# Side-chain choices in a minibinder for an Mrr-like domain protein

The starting design is a helical, 93-residue minibinder set against the restriction system protein Mrr-like N-terminal domain-containing protein of Pandoraea apista.

Target sequence: MSYAELDAAILKSVSGGYVTYSYLISKHGRLADSLAKPDYVGERNGWRLIDRRLQALRKRGEITFSRKEGWTIAASQAAEERKS

Starting design: SRIEAIKRAIREDPAAKEVYSAFRDSVLELFQNAENEEELLESIAEYLAENVDEFVRVNPGFSKEDIADVLIDQFDDEQKEELKKLYRRALNR

This is the structural model for those sequences.
């Protein structure tokens, strides 16, 4: 099962600034529900999948999380351009 | 194993299923109210500590730690490590 569409949607949402879990769940919950496996009681929890994709994207260096400001695009490329 | 026995109970026992469903619904609410990951994990750990006796009631013979391991199973490994730490602190008040 591919998460490429969901990952791209999350990245687009965080590219404009910092966002909360609530915003991402509201925006991407339906798509994520369609991709999520049923939990122990048979429910598809897109909000859990969204969190897991956020963690995967963070580990890949594509996004970062500020405890004060939420999720955003990793600043490494922007910082590189400003130094030049 | 003990972990698998708890998972089977959640899938098969109406009382355990109801308690798990209430946990899942509460965690979703915490996701929707948290401003950041630190606040989220603290809130989940407190919820677990405050409600673990209900899980022990519907899963007799299992430790609070084994029950917590099952309930946080779907979190990322780094989140799970932080949740376990916060949960143990909350159990100790």
């Amino acid at each position: 099962m591919s998460y490429a569409e969901l990952d791209a949607a999350i990245l687009k949402s965080v590219s404009g600034g910092y966002v909360t879990y609530s915003y991402l769940i509201s925006k991407h919950g339906r798509l994520a529900d369609s991709l999520a496996k049923p939990d122990y009681v048979g429910e598809r929890n897109g909000w859990r999948l969204i969190d897991r994709r956020l963690q995967a994207l963070r580990k890949r260096g594509e996004i970062t999380f500020s405890r004060k400001e939420g999720w955003t695009i990793a600043a490494s490329q922007a910082a590189e351009e400003r130094k030049s | 194993s003990r972990i698998e026995a708890i998972k089977r109970a959640i899938r098969e026992d109406p009382a355990a299923k109801e308690v798990y469903s209430a946990f899942r619904d509460s965690v979703l609410e915490l996701f929707q109210n948290a401003e950041n990951e630190e606040e989220l994990l603290e809130s989940i750990a407190e919820y677990l500590a405050e409600n673990v006796d209900e899980f022990v009631r519907v899963n007799p013979g299992f430790s609070k730690e084994d029950i917590a391991d099952v309930l946080i199973d779907q979190f990322d490994d780094e989140q799970k490590e932080e949740l376990k730490k916060l949960y143990r602190r909350a159990l100790n008040r």

The binder's first helix rests on target Tyr40, while its second runs from the target's Asp39–Val41 loop across Trp47 to Tyr21. Binder Glu37, Asp76 and Gln79 make polar contacts along the target helix bearing Asp51, Gln55, Arg58 and Lys59.

All structures and binding outcomes here are computed rather than measured. Each variant is built from and compared with the parent, the best design so far. Substitutions are always in the binder.

## F31M/F75M

Problem: Does F31M/F75M improve on the parent's binding?

Solution: No, predicted binding declines sharply. Binder Met31 keeps phenylalanine's contacts with target Tyr21, Trp47 and Asp51 and adds Ile25, while binder Met75 loses a faint contact. Flexible methionines may replace flat rings poorly, though neither substitution is tested alone.

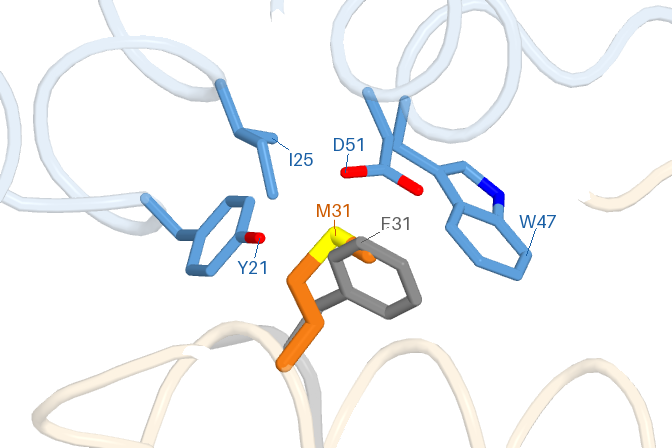
F31M beside target Tyr21, Ile25, Trp47 and Asp51, with the old side chain gray, the new one orange and target residues blue. The close-ups each come from a single predicted structure, whose polar contacts are dashed; the text follows the consensus of the predictions, so the two can differ.

## E35D/F75M

Problem: What does E35D/F75M do to binding?

Solution: It weakens predicted binding. Binder loop residues Asp35 and Met75 only graze the target, and binder Arg24 leaves target Trp47. Both variants containing Met75 fare poorly, suggesting that a ring is useful there.

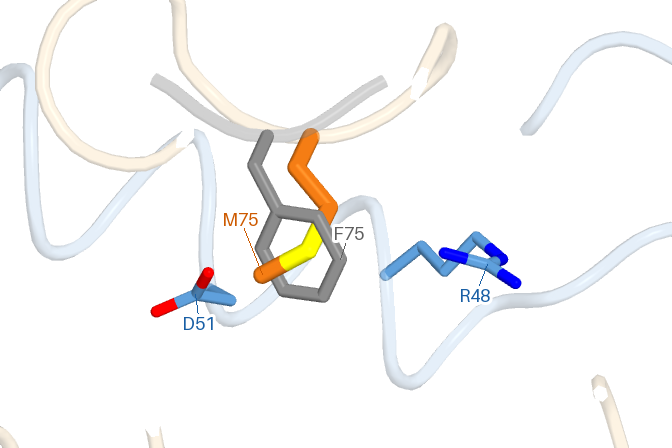
F75M near target Arg48 and Asp51.

## I10S/E37T

Problem: Is I10S/E37T a help, a hindrance or neither?

Solution: Neither, the prediction suggests. Binder Ser10 still touches target Tyr40. In helix 3, Thr37 gives up glutamate's hydrogen bond to target Gln55 and salt bridge to Arg58. New hydrogen bonds elsewhere, to target Asp39 and Arg48, may compensate.

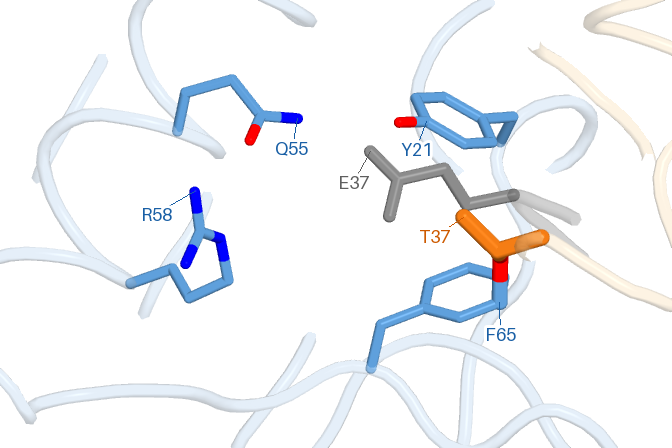
E37T near target Gln55, Arg58 and Phe65.

## F31Y/D73N

Problem: After F31Y/D73N, how well does the design bind?

Solution: It is expected to bind about as well as before. Binder Tyr31 adds a hydrogen bond to target Asp51, but binder Asn73 loses aspartate's bond to target Tyr40. The two effects may cancel.

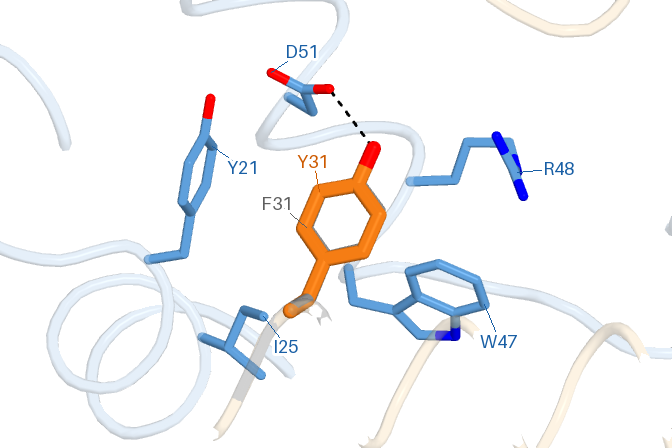
F31Y among target Tyr21, Ile25, Trp47 and Asp51.

## E37R/D73F

Problem: Is binding worse or better with E37R/D73F?

Solution: Worse, as modelled. Binder Arg37 puts a positive charge beside target Arg58, probably turning attraction into repulsion. Binder Phe73 merely brushes target Tyr40, where aspartate makes a hydrogen bond.

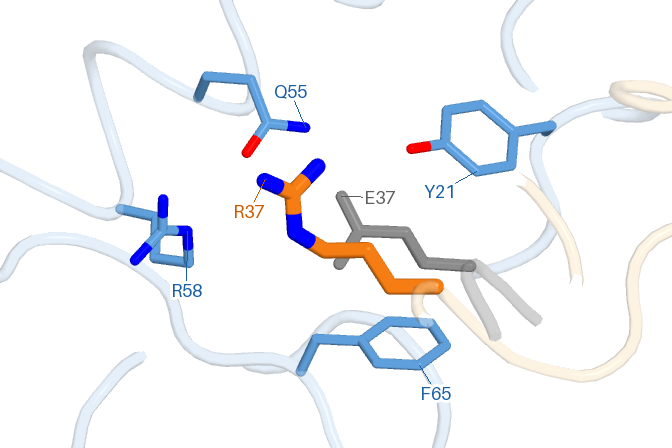
E37R near target Gln55, Arg58 and Phe65.

## L28W/E38T

Problem: What is the verdict on L28W/E38T?

Solution: Unfavorable: weaker predicted binding. Binder Trp28 lies against target Trp47 as leucine does, and position 38 still only skims target Arg67. These contacts do not explain the decline.

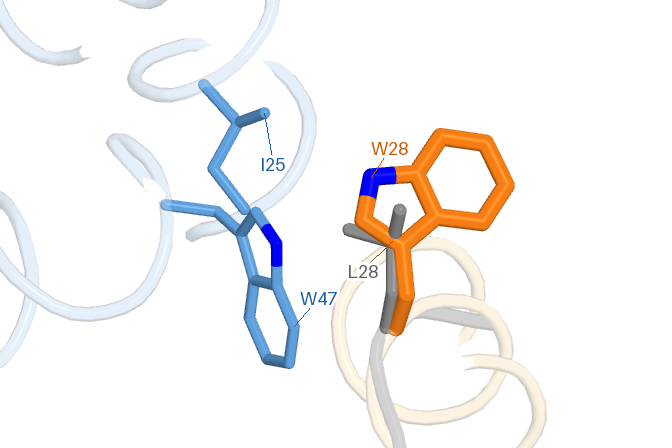
L28W beside target Ile25 and Trp47.

## F23E/E37D

Problem: Does F23E/E37D bind better than the parent?

Solution: No, it is predicted to be far worse, with no reliable placement on the target. In the parent, helix 2 residue Phe23 hardly reaches target Arg48, so a charge there may instead disturb the binder's own packing. Asp37 also shortens the acid that pairs with target Arg58.

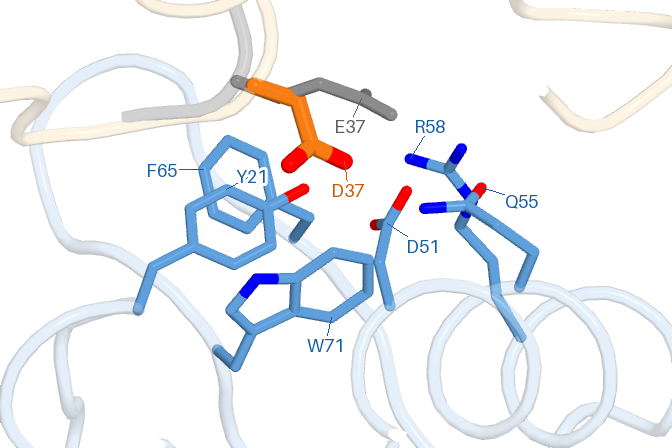
E37D laid onto the parent's pose, near target Gln55, Arg58 and Phe65.

## N36D/D73E

Problem: How does N36D/D73E affect binding?

Solution: It weakens computed binding. Binder loop residue Asp36 gains a salt bridge to target Arg67, but binder Glu73 loses the bond to target Tyr40. The binder shifts, trading contacts around that target loop, which may outweigh the new charge pair.

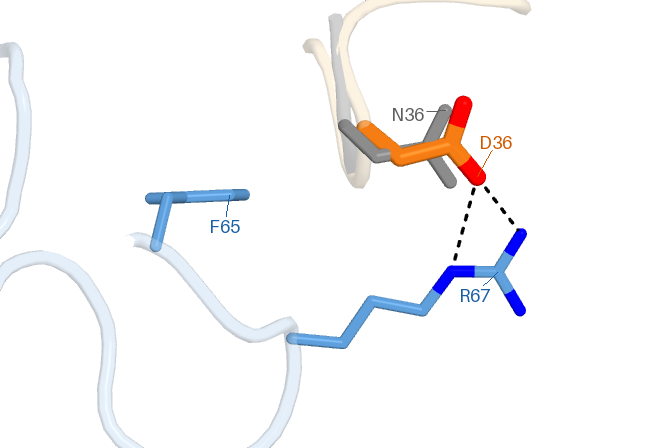
N36D near target Phe65 and Arg67, with the parent laid onto the new pose.

## K7I/L28M

Problem: Does K7I/L28M help, hinder or do neither?

Solution: It is a large predicted hindrance. In the parent, Lys7 rests on target Tyr40 and Leu28 on target Trp47. The variant has no trustworthy pose, so the cause remains unclear.

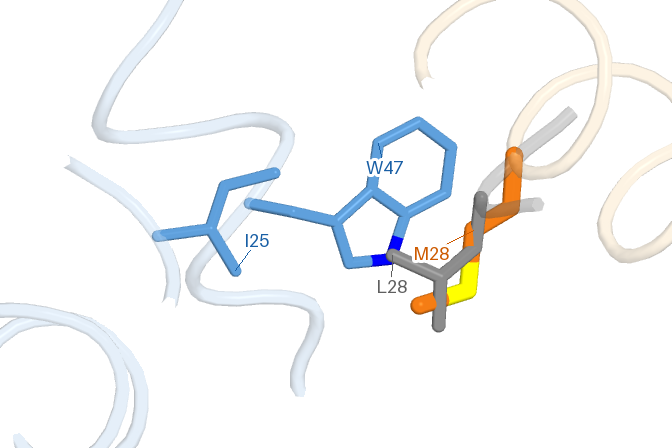
L28M with target Ile25 and Trp47.

## Y20R/D76Y

Problem: How well does the design bind after Y20R/D76Y?

Solution: Much less well, by prediction. Binder Arg20 trades packing on target Tyr40 for salt bridges to Asp39 and Glu43, while binder Tyr76 loses the bridge to target Lys59. The pose shifts and binder Arg24 parts from those same two acids, so the new bridges may simply displace existing contacts.

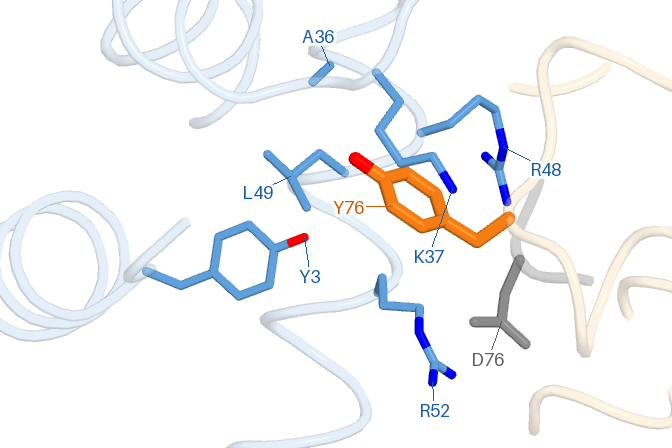
D76Y near target Arg48, Leu49 and Arg52, with the parent laid onto the new pose.

## K7E/D76Y

Problem: Is binding better or worse with K7E/D76Y?

Solution: Worse, in the model. Binder Glu7 keeps its contact with target Tyr40. Binder Tyr76 still meets target Gln55 but cannot form a salt bridge with Lys59. Both Tyr76 variants lose this bridge, suggesting that the loop's negative charge matters.

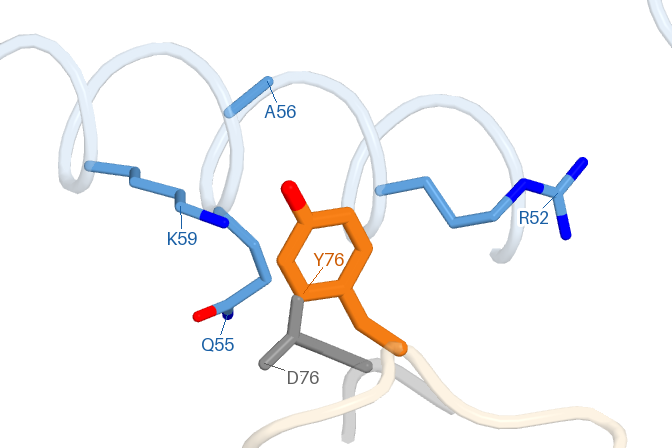
D76Y beside target Gln55 and Lys59.

## R24E/Q74L

Problem: What is the binding verdict on R24E/Q74L?

Solution: Unfavorable: binding is expected to weaken. Binder Glu24 pairs with target Arg48 but faces a like charge in Asp39, arginine's former partner. Binder Leu74 cannot keep glutamine's hydrogen bond to target Arg52, and bonds to target Gln55 and Asp51 also disappear.

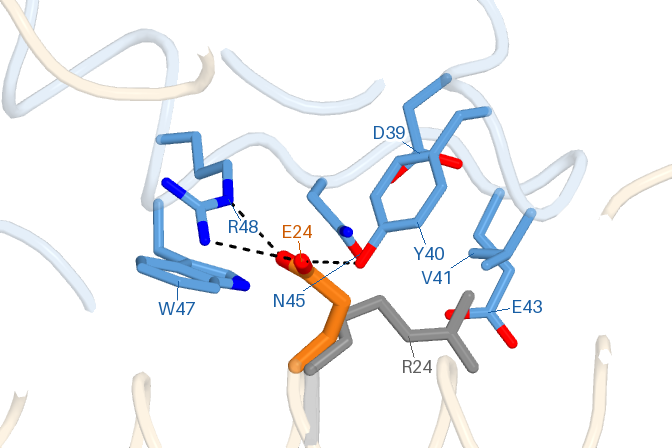
R24E among target Asp39, Tyr40, Trp47 and Arg48.

## R24L/D73W

Problem: Compared with the parent, does R24L/D73W improve binding?

Solution: No, modelled binding declines. Binder Leu24 still touches target Glu43 and Trp47 but loses the Asp39 salt bridge. Binder Trp73 replaces a hydrogen bond to target Tyr40 with packing. Hydrophobic contact seems a poor exchange for these polar links.

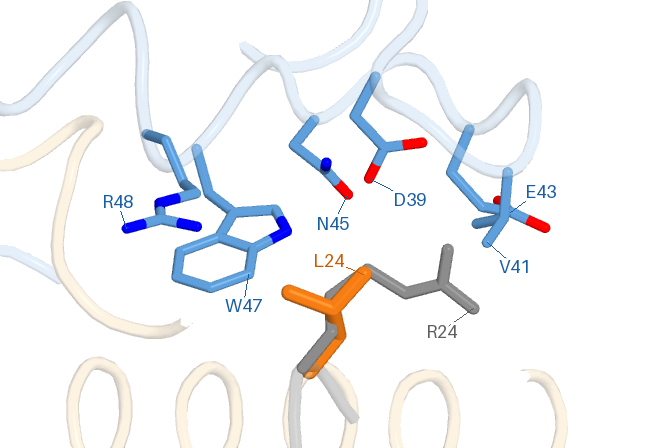
R24L near target Asp39, Glu43 and Trp47.

## Q32Y/Q79N

Problem: What does Q32Y/Q79N do to binding?

Solution: It greatly weakens predicted binding, leaving no dependable pose. In the parent, Gln32 grazes target Ser22 and Ile25, and Gln79 in helix 5 hydrogen-bonds to target Asp51. Tyrosine may be too bulky or asparagine too short, but the effects cannot be separated.

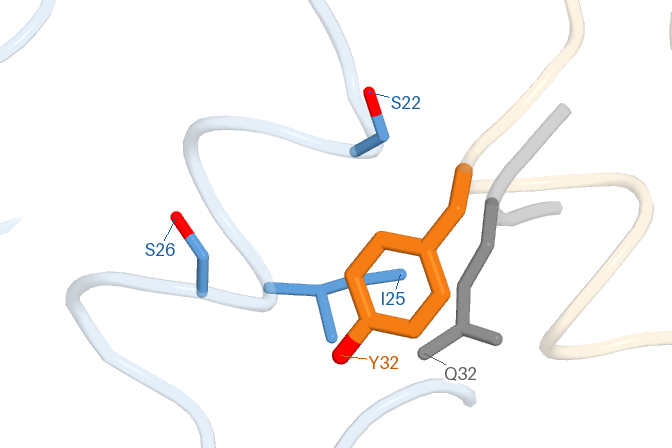
Q32Y with target Ser22, Ile25 and Ser26.

## F31Y/F75Y

Problem: Is F31Y/F75Y a help, a hindrance or neither?

Solution: A predicted help, and this variant becomes the parent. Binder Tyr31 keeps its ring contacts, reaches target Ile25 and hydrogen-bonds to Asp51. Binder Tyr75, like phenylalanine, lightly touches target Arg48 and Asp51. The new bond is a plausible contributor, but F31Y/D73N makes it without a net gain, so credit stays with the pair.

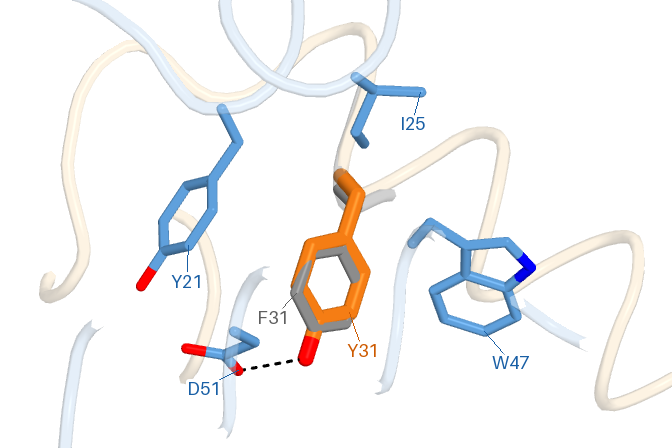
F31Y beside target Tyr21, Ile25, Trp47 and Asp51.

## L28Y/Q74S

Problem: After L28Y/Q74S, how well does the design bind?

Solution: It is expected to bind better, and it becomes the parent, retaining F31Y/F75Y. Binder Tyr28 stays against target Trp47. Binder Ser74 replaces glutamine's glancing contacts with side-chain and backbone hydrogen bonds to target Arg48, perhaps because a small residue lets the loop approach. Bonds to target Asp39 and Ser22 also appear elsewhere. Either substitution could contribute.

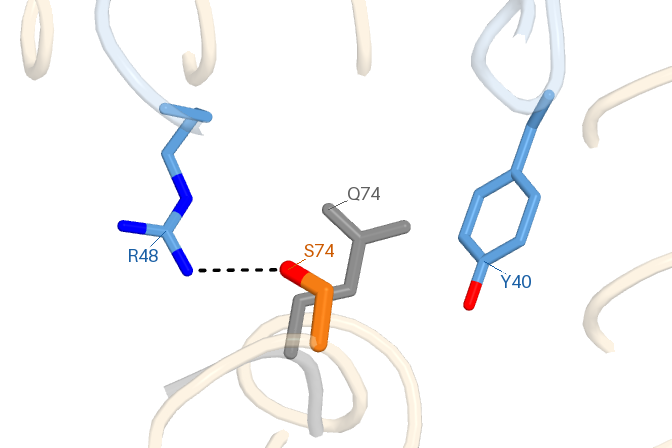
Q74S beside target Tyr40 and Arg48.

## N36S/L86K

Problem: Is binding worse or better with N36S/L86K?

Solution: Neither; predicted binding is essentially unchanged, and the parent stays. Binder Ser36 exchanges a hydrogen bond to the backbone of target Lys68 for contact with Phe65, suggesting that the bond is dispensable. Position 86 in helix 5 makes no lasting target contact either way.

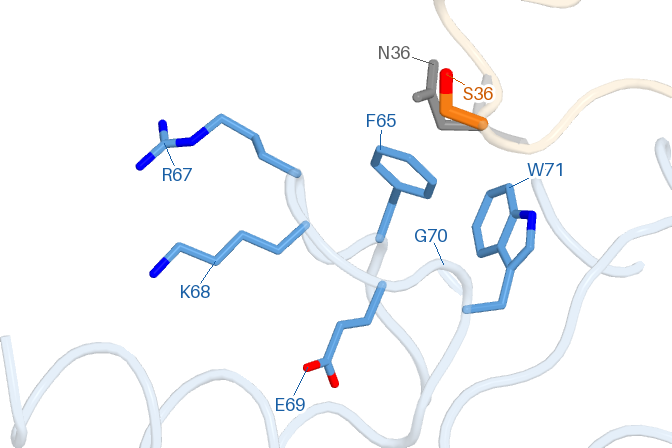
N36S near target Phe65, Arg67 and Lys68.

## R2E/Q32M

Problem: What is the verdict on R2E/Q32M?

Solution: Indifferent: no real change is predicted, and neither substitution is kept. Binder position 2 lies outside the interface. Binder Met32 loses the hydrogen bond to target Ser22 but lies against Ser22 and Ile25, possibly an even trade.

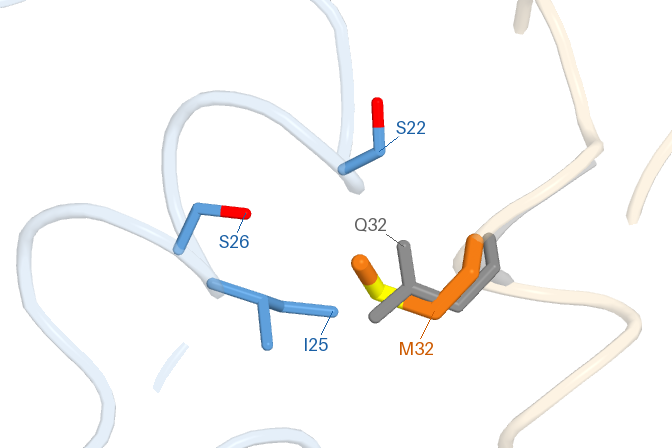
Q32M beside target Ser22, Ile25 and Ser26.

## Y28F/N36S

Problem: Does Y28F/N36S improve on the parent's binding?

Solution: No, predicted binding falls steeply, and no convincing pose emerges. Because N36S is tolerated alongside L86K, suspicion falls on removing the hydroxyl of binder Tyr28. Its packing against target Trp47 in the parent does not explain why that group would matter.

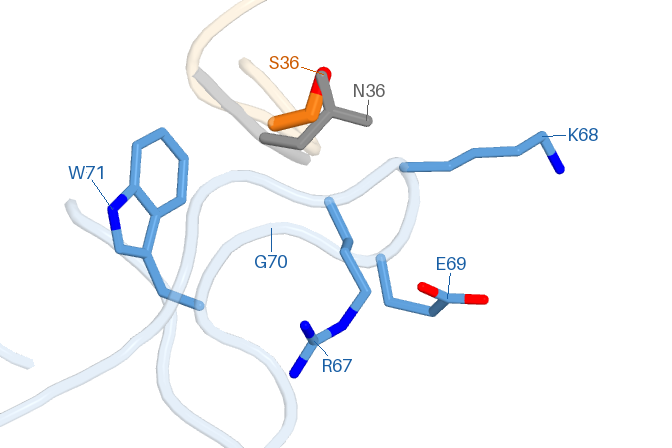
N36S laid onto the parent's pose, near target Arg67, Lys68 and Glu69.

## The resulting design

The best design by prediction is the starting sequence with L28Y/F31Y/Q74S/F75Y.

Final design: SRIEAIKRAIREDPAAKEVYSAFRDSVYELYQNAENEEELLESIAEYLAENVDEFVRVNPGFSKEDIADVLIDSYDDEQKEELKKLYRRALNR

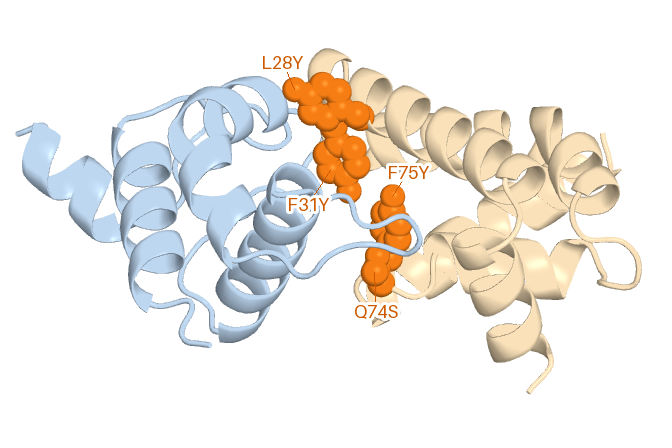
The final complex, with the target pale blue, the binder pale orange and the side chains that differ from the start as orange spheres.

## What this target wants from a binder

The predictions favor an aromatic face on binder helix 2, with Tyr20 on the target's Asp39–Val41 loop, Tyr28 on target Trp47, and Tyr31 against target Tyr21, Ile25 and Trp47 while bonding to Asp51. Near target Arg48, they favor a binder loop carrying small, polar Ser74 and aromatic Tyr75. All these preferences are inferred from paired substitutions.

Around that face, the favored design matches charges: binder Arg24 with target Asp39, binder Asp76 with target Lys59, and binder Glu37 with target Arg58, although threonine is tolerated at 37 in one pairing. Binder Gln79 adds a hydrogen bond to target Asp51, and helix 1 covers target Tyr40.

The predictions disfavor variants that reverse the charge at binder position 24 or 37, remove it at 24 or 76, put methionine at 31 or 75, or place a large ring at 73. Even similar side chains call for caution: variants with tryptophan, methionine or phenylalanine at 28 all fall behind their parents.